# Fitting a minibinder to an acidic site on a YbjN domain

A protein surface that mixes carboxylates, nonpolar side chains and exposed backbone poses a chemical problem: its polar groups are well served by water, and a binder must compensate for the water it displaces. The target here, a YbjN domain-containing protein from Eubacteriales, offered such a site, with an acidic helix beside loops and strands. All structures and binding effects described here were computed, not measured.

Target sequence: MDKDSLMYGMDVLDEINGALEPIGLTVRKLDAEETQGLPVGLIVPTGENPSFSVTCHVLPTHKDQVSTTFVQLFLPLTEPCPEKLEEMERFAKECNSRFLLGTLFVHQDCLSMKYVTALEPTIALEGAHFQAAVFAFLQQAEEIGKKAQALCRGEITLEQALGESAQ

Starting binder, 70 residues: PRRSEEELEDIARSIVRRARISGPEGKDASYYLEIALRILEKNASKYDEEELEILKKLIDDILNAEEAAR

This is the structural model for those sequences.
């Protein structure tokens, strides 16, 4: 990633931090060396011992004279569950047909959730819009995460997880 | 102005970066100035009139200084 794109991506992370501060969240920017030169931050509850950490990756793009900036949120919902991969993939498939926002998928043996949105780089981030998206993402992650964790740990069956995840 | 000079300088540098990523590489300062001023105009409701004038001057200064340093 070139230097201008990286610095701009860091500016976007600062804007996201400002947008999330009123709802008790902080963006902790990671050093470029830790991220192999990518603009990445962690969205965490404000305070010392965060109960969760959402990875926020800013991806500036330029194609055919059109500039678009993607922002990706990523959150693993479970610990690694190699013995439950088939069940987690089926759970994700059924939940994804129901979601209004975000996508479940298996990544590194964890059931995980991501959400991607696009920003126009010549307009400042719309704070209230982004707050609503992050809030919806976290609420869905909490609701689905409880069932995903129980499934991963063998505390419920896939059928129980899908029956309880219906609205 | 509501913001300090340091805050306005940070904002101006951010606008310049947005202008540079929004256009082709290798253009002169006047090219990116036009883009940056358009960006400032799109976001003008965030600033009072005095701040807008300061930002315009800062953006121009930053772009000219960066070109001279090439």
């Amino acid at each position: 990633m070139d230097k201008d794109s990286l610095m701009y991506g860091m500016d976007v992370l600062d804007e996201i931090n400002g947008a999330l501060e009123p709802i008790g969240l902080t963006v902790r920017k990671l050093d470029a060396e830790e991220t192999q030169g990518l603009p990445v931050g962690l969205i965490v509850p404000t305070g010392e011992n965060p109960s969760f950490s959402v990875t926020c990756h800013v991806l500036p793009t330029h194609k055919d004279q059109v500039s678009t900036t993607f922002v990706q949120l990523f959150l693993p919902l479970t610990e690694p569950c190699p013995e439950k991969l088939e069940e987690m993939e089926r759970f994700a498939k059924e939940c994804n047909s129901r979601f209004l926002l975000g996508t479940l998928f298996v990544h590194q043996d964890c059931l995980s959730m991501k959400y991607v949105t696009a920003l126009e780089p010549t307009i400042a981030l719309e704070g209230a819009h982004f707050q609503a998206a992050v809030f919806a993402f976290l609420q869905q992650a909490e609701e689905i995460g409880k069932k995903a964790q129980a499934l991963c740990r063998g505390e419920i069956t896939l059928e129980q997880a899908l029956g309880e995840s219906a609205q | 102005p509501r913001r300090s000079e340091e805050e306005l300088e940070d904002i101006a540098r951010s606008i310049v970066r947005r202008a540079r990523i929004s256009g082709p590489e290798g253009k002169d300062a006047s090219y990116y100035l036009e883009i940056a001023l358009r960006i400032l105009e799109k976001n003008a409701s965030k600033y009072d009139e005095e701040e807008l004038e300061i930002l315009k001057k800062l953006i121009d200064d930053i772009l000219n200084a960066e070109e001279a340093a090439r």

The starting binder had no reliable predicted placement on the target. Each mutant was made from the working design, the best so far, and replaced it only if predicted to bind better. Mutations always refer to the binder.

## The acidic helix and nearby loops

The first mutant combined R17F in helix 1 with K42E in helix 2, and the bottom line was poorer predicted binding. Neither version settled into a credible complex, so contacts could not explain the difference.

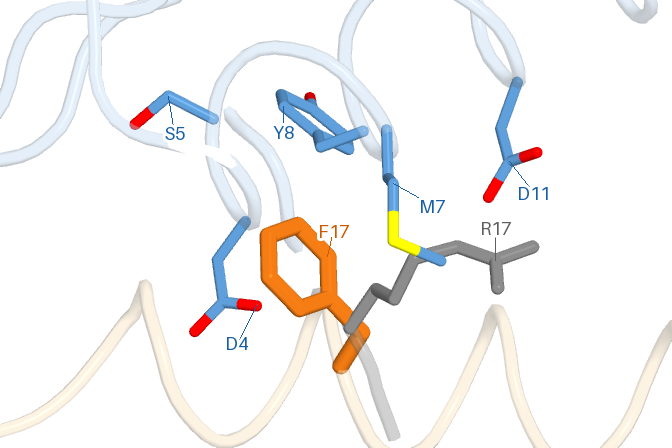
R17F near target D4, S5, M7, Y8 and D11, with the old side chain gray, the new one orange and target residues blue. Here and below, any dashes link polar atoms that lie close in one sampled model; some don't hold up in repeat predictions, and the text doesn't count them.

E25K, in a binder loop, and K46R, in helix 2, brought a predicted affinity gain. A well-defined complex appeared: K25 formed a salt bridge with target D2, while R46 lay against target A124 and hydrogen-bonded to the L125 backbone. Reversing the loop's charge plausibly suited the acidic site, though neither mutation was tested alone. This became the working design.

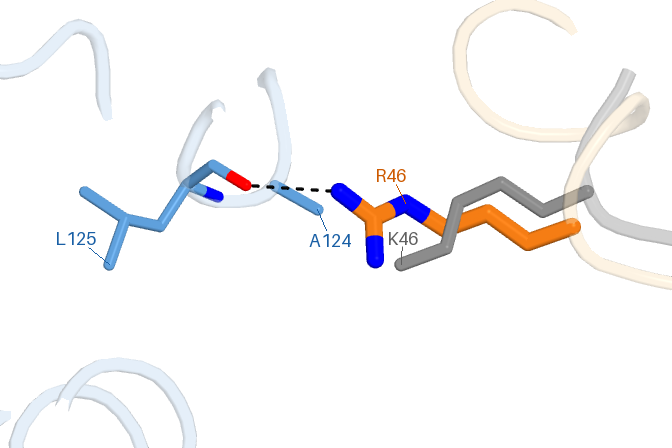
K46R beside target A124 and L125.

With R17M, S22G and K25R, the complex was predicted to form far less readily. R17 had rested on target M7 and paired with D11, S22 had grazed S67, P121 and T122, and K25 had reached D2. The mutant had no dependable placement. Methionine's lack of charge or glycine's tendency to loosen a helix may have contributed.

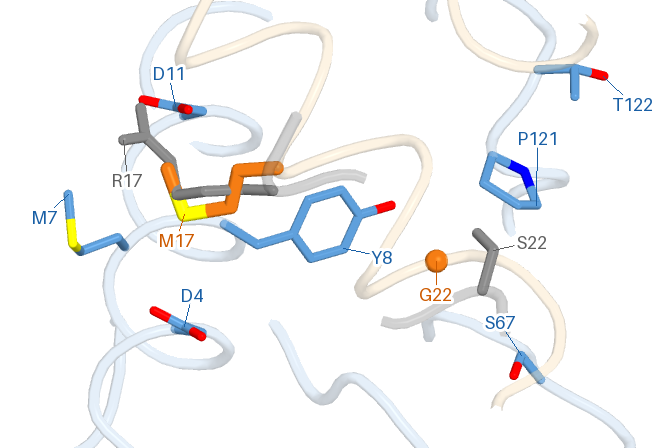
R17M and S22G with target D4, M7, Y8, D11, S67, P121 and T122.

## Around target Y8 and E15

In the R18Y mutant, predicted binding was much weaker than in the working design. From helix 1, R18 had leaned on target Y8, formed a salt bridge with E15 and hydrogen-bonded to the P121 backbone. With tyrosine, the model could no longer place the binder reliably, suggesting that a ring could not replace arginine's combination of reach, charge and hydrogen-bond donors.

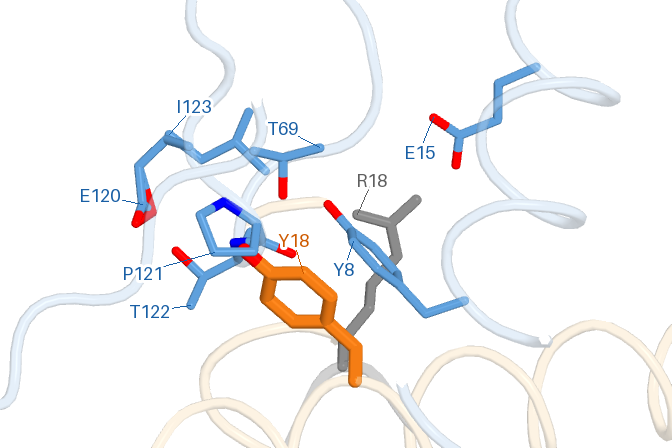
R18Y superimposed on the earlier complex, with target Y8, E15, T69, E120, P121, T122 and I123.

The verdict on R18I with N43K was much poorer predicted binding. The binding mode became uncertain. Isoleucine could not reproduce R18's polar contacts, and lysine replaced a compact helix 2 amide that had hydrogen-bonded to the target backbone at T122 and A124.

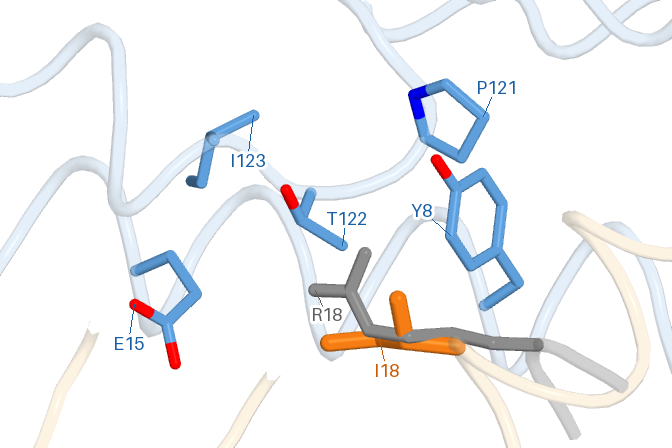
R18I with target Y8, E15, P121, T122 and I123.

R18M, K42Q and N43W together gave a large predicted affinity loss. No convincing complex remained. Methionine kept much of R18's length without its charge, tryptophan put a bulky ring in N43's place, and glutamine replaced a lysine that had hydrogen-bonded to target T122. Their separate costs could not be distinguished.

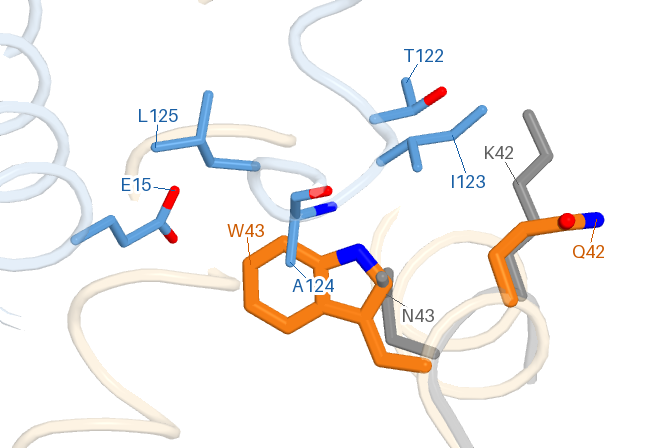
N43W and K42Q overlaid on the earlier complex, with target E15, T122, I123, A124 and L125.

Given S14K and R17L in helix 1 and G23I in the following loop, the binder was expected to associate less readily. K14 turned serine's hydrogen bond with target D11 into a salt bridge, while L17 gave up arginine's bridge to D11 and nestled against D4, M7 and Y8. I23 only brushed target H62 and S67. Elsewhere, binder R20 paired with target D4, and binder P24 met H62. The added contacts evidently did not offset the costs, perhaps chiefly the loss of R17.

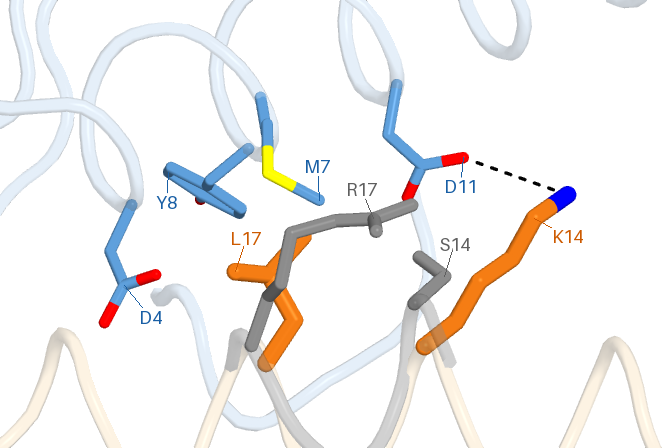
R17L and S14K with target D4, M7, Y8 and D11.

In the mutant carrying R18W and R46M, the modelled association was far weaker. The binder's placement became unreliable. Tryptophan could not form R18's salt bridge with target E15, nor could methionine's side chain donate R46's hydrogen bond to the L125 backbone. Every replacement of R18, aromatic or aliphatic, had accompanied a large predicted loss.

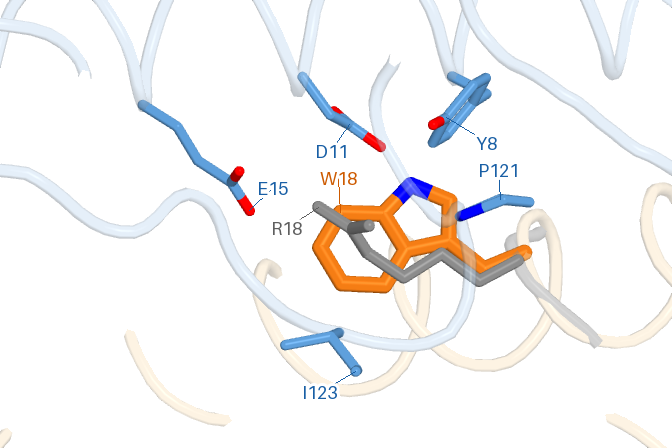
R18W laid over the earlier complex, with target Y8, D11, E15, P121 and I123.

## Near target D11, D14 and T122

For S14K alone, the result was improved predicted binding, and it joined the working design. Serine had hydrogen-bonded to target D11; the longer lysine lay along D11 and reached target D14 with a salt bridge. Extra reach and positive charge probably suited these carboxylates. The result also pointed to R17L or G23I as the liability in the earlier combination.

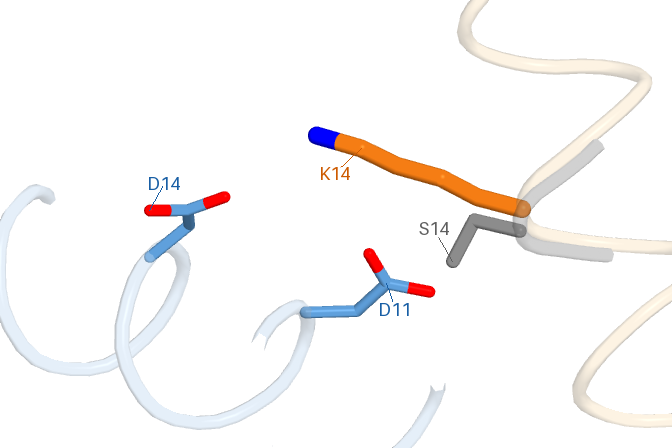
S14K beside target D11 and D14.

K25I with K42Y led to a steep fall in predicted affinity. The lysines had engaged target D2 and T122, respectively, and without them no clear binding mode emerged. Removing positive charge at both positions probably weakened attraction to the acidic surface.

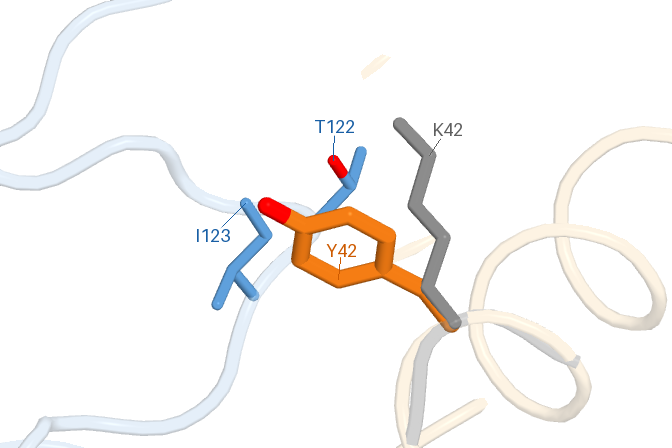
K42Y superimposed on the earlier complex, with target T122 and I123.

When the binder took on K14Y and K42E, the complex was expected to form much less readily. Its geometry became uncertain. Tyrosine could not keep K14's salt bridge with target D14, and glutamate put a negative charge where K42 had hydrogen-bonded to T122, possibly repelling nearby target E120.

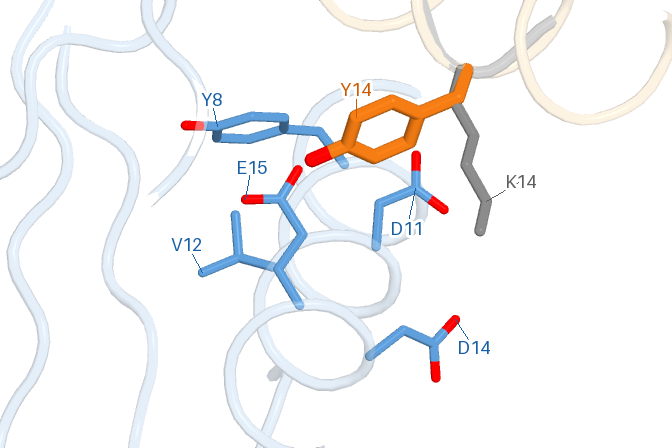
K14Y overlaid on the earlier complex, with target Y8, D11, V12, D14 and E15.

## The target loop from E120 to L125

With I39V and K42R, both in helix 2, predicted binding was stronger, and the pair was carried forward. V39 sat against target T122, as isoleucine had. R42 kept the hydrogen bond to T122, added a salt bridge with E120 and rested on I123, although binder K14 lost its bridge to target D14. Arginine's broad guanidinium group was a likely contributor, but its effect was not isolated.

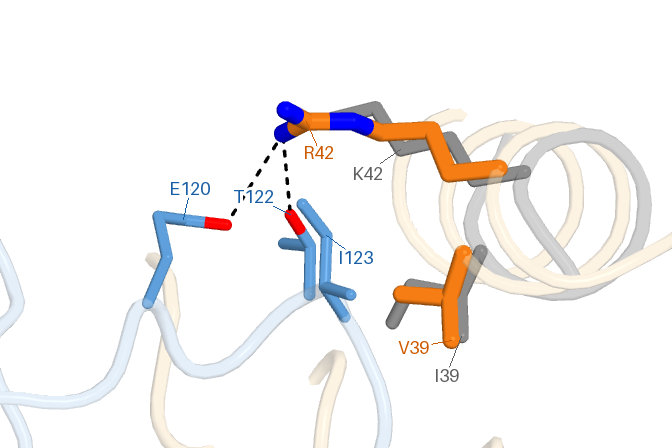
K42R and I39V with target E120, T122 and I123.

The upshot of R20N with R42D was far poorer predicted binding. No trustworthy placement survived. R20, in helix 1, had only skimmed target D4, whereas R42 had engaged E120, T122 and I123. A short, negative aspartate facing E120 therefore seemed the likelier cause.

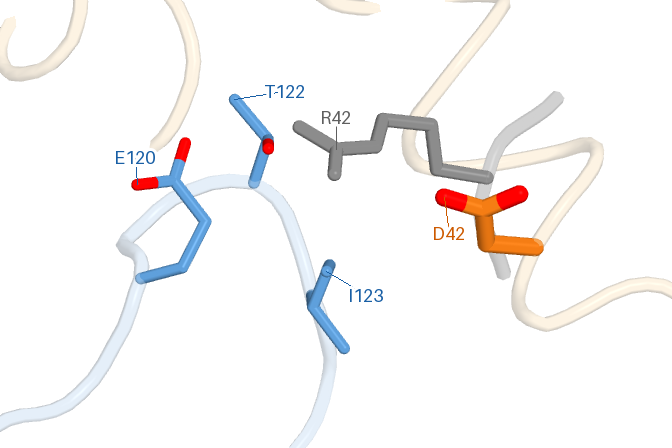
R42D with target E120, T122 and I123.

## The binder's first helix and its loop

R17K with the loop mutation P24L produced a large predicted affinity loss. The model no longer defined the complex well. P24 had scarcely reached target H62, while R17 had contacted M7 and paired with D11. Lysine preserved the charge but may have lacked arginine's shape and hydrogen-bonding geometry.

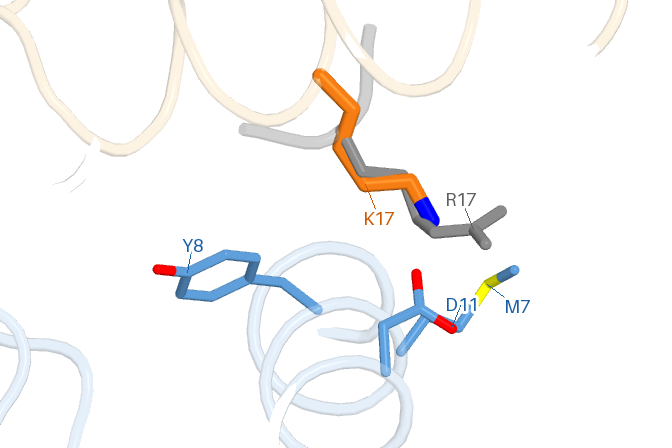
R17K with target M7, Y8 and D11.

With S22A, P24L and N64E, the complex was predicted to form more readily, and all were retained. L24 settled against target Q65. A22 lost serine's backbone hydrogen bond to target S67 and only lightly touched its surroundings, while position 64, in helix 3, made no lasting target contact before or after. Binder R17 gained packing against target Y8, and binder I21 against S5, suggesting a snugger fit. Since P24L was tolerated here, R17K was probably the preceding mutant's problem.

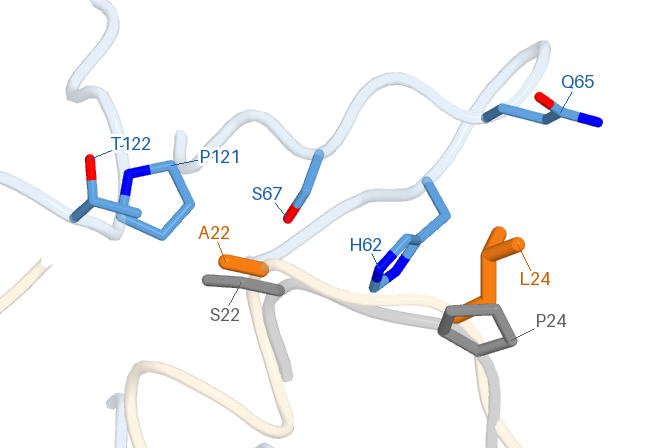
S22A and P24L with target H62, Q65, S67, P121 and T122.

In the mutant with I21V and D28P, predicted binding was weaker than in the working design. I21, in helix 1, had fitted against target D4, S5 and Y8, its backbone hydrogen-bonding to H62 and S67. The smaller valine lost the S5 contact and the H62 bond, suggesting a looser fit. Loop position 28 had no persistent target contact in either form, though proline could have altered the loop's shape.

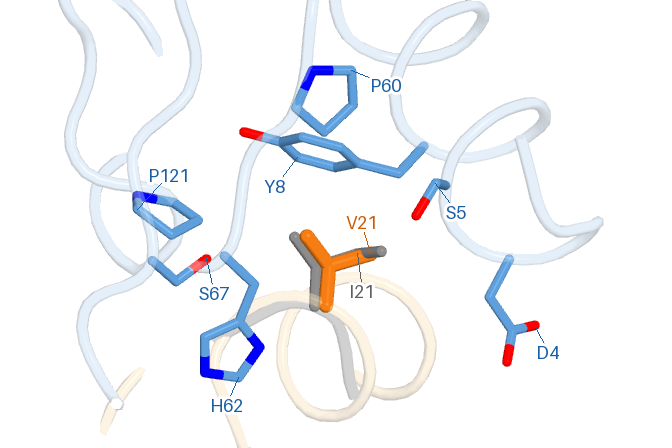
I21V with target D4, S5, Y8, P60, H62, S67 and P121.

## The whole interface

The best design overall carried S14K, S22A, P24L, E25K, I39V, K42R, K46R and N64E. It had a well-defined modelled interface and was predicted to bind far better than the starting binder.

Final sequence: PRRSEEELEDIARKIVRRARIAGLKGKDASYYLEIALRVLERNASRYDEEELEILKKLIDDILEAEEAAR

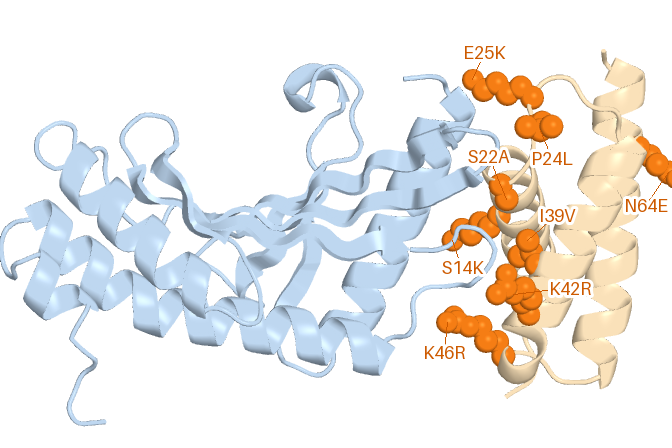
The final complex, with the target pale blue, the binder pale orange and side chains changed from the start as orange spheres.

The predictions favored long, positive side chains that could both pack and make polar contacts. Binder R18 had the clearest support, spanning target Y8, E15 and the backbone of P121 and I123. Along the same helix, the favored residues were lysine at 14 against target D11 and arginine at 17 and 20, paired with D11 and D4. Binder K25 reached target D2.

Against the target's E120–L125 loop, the predictions favored hydrogen-bond donors: arginine at binder positions 42 and 46, and compact asparagine at 43. Nonpolar packing came from binder I21 against target D4, S5 and Y8, L24 against Q65, and V39 against T122. The binder's backbone at 21 and 23 supplied hydrogen bonds to the target's H62 and S67 region.

The predictions argued against replacing R18, trading interface cations for nonpolar residues, and placing an acid at 42. They also cautioned against lysine at 17, larger residues at 43 and a smaller one at 21, although these were tested only alongside other mutations.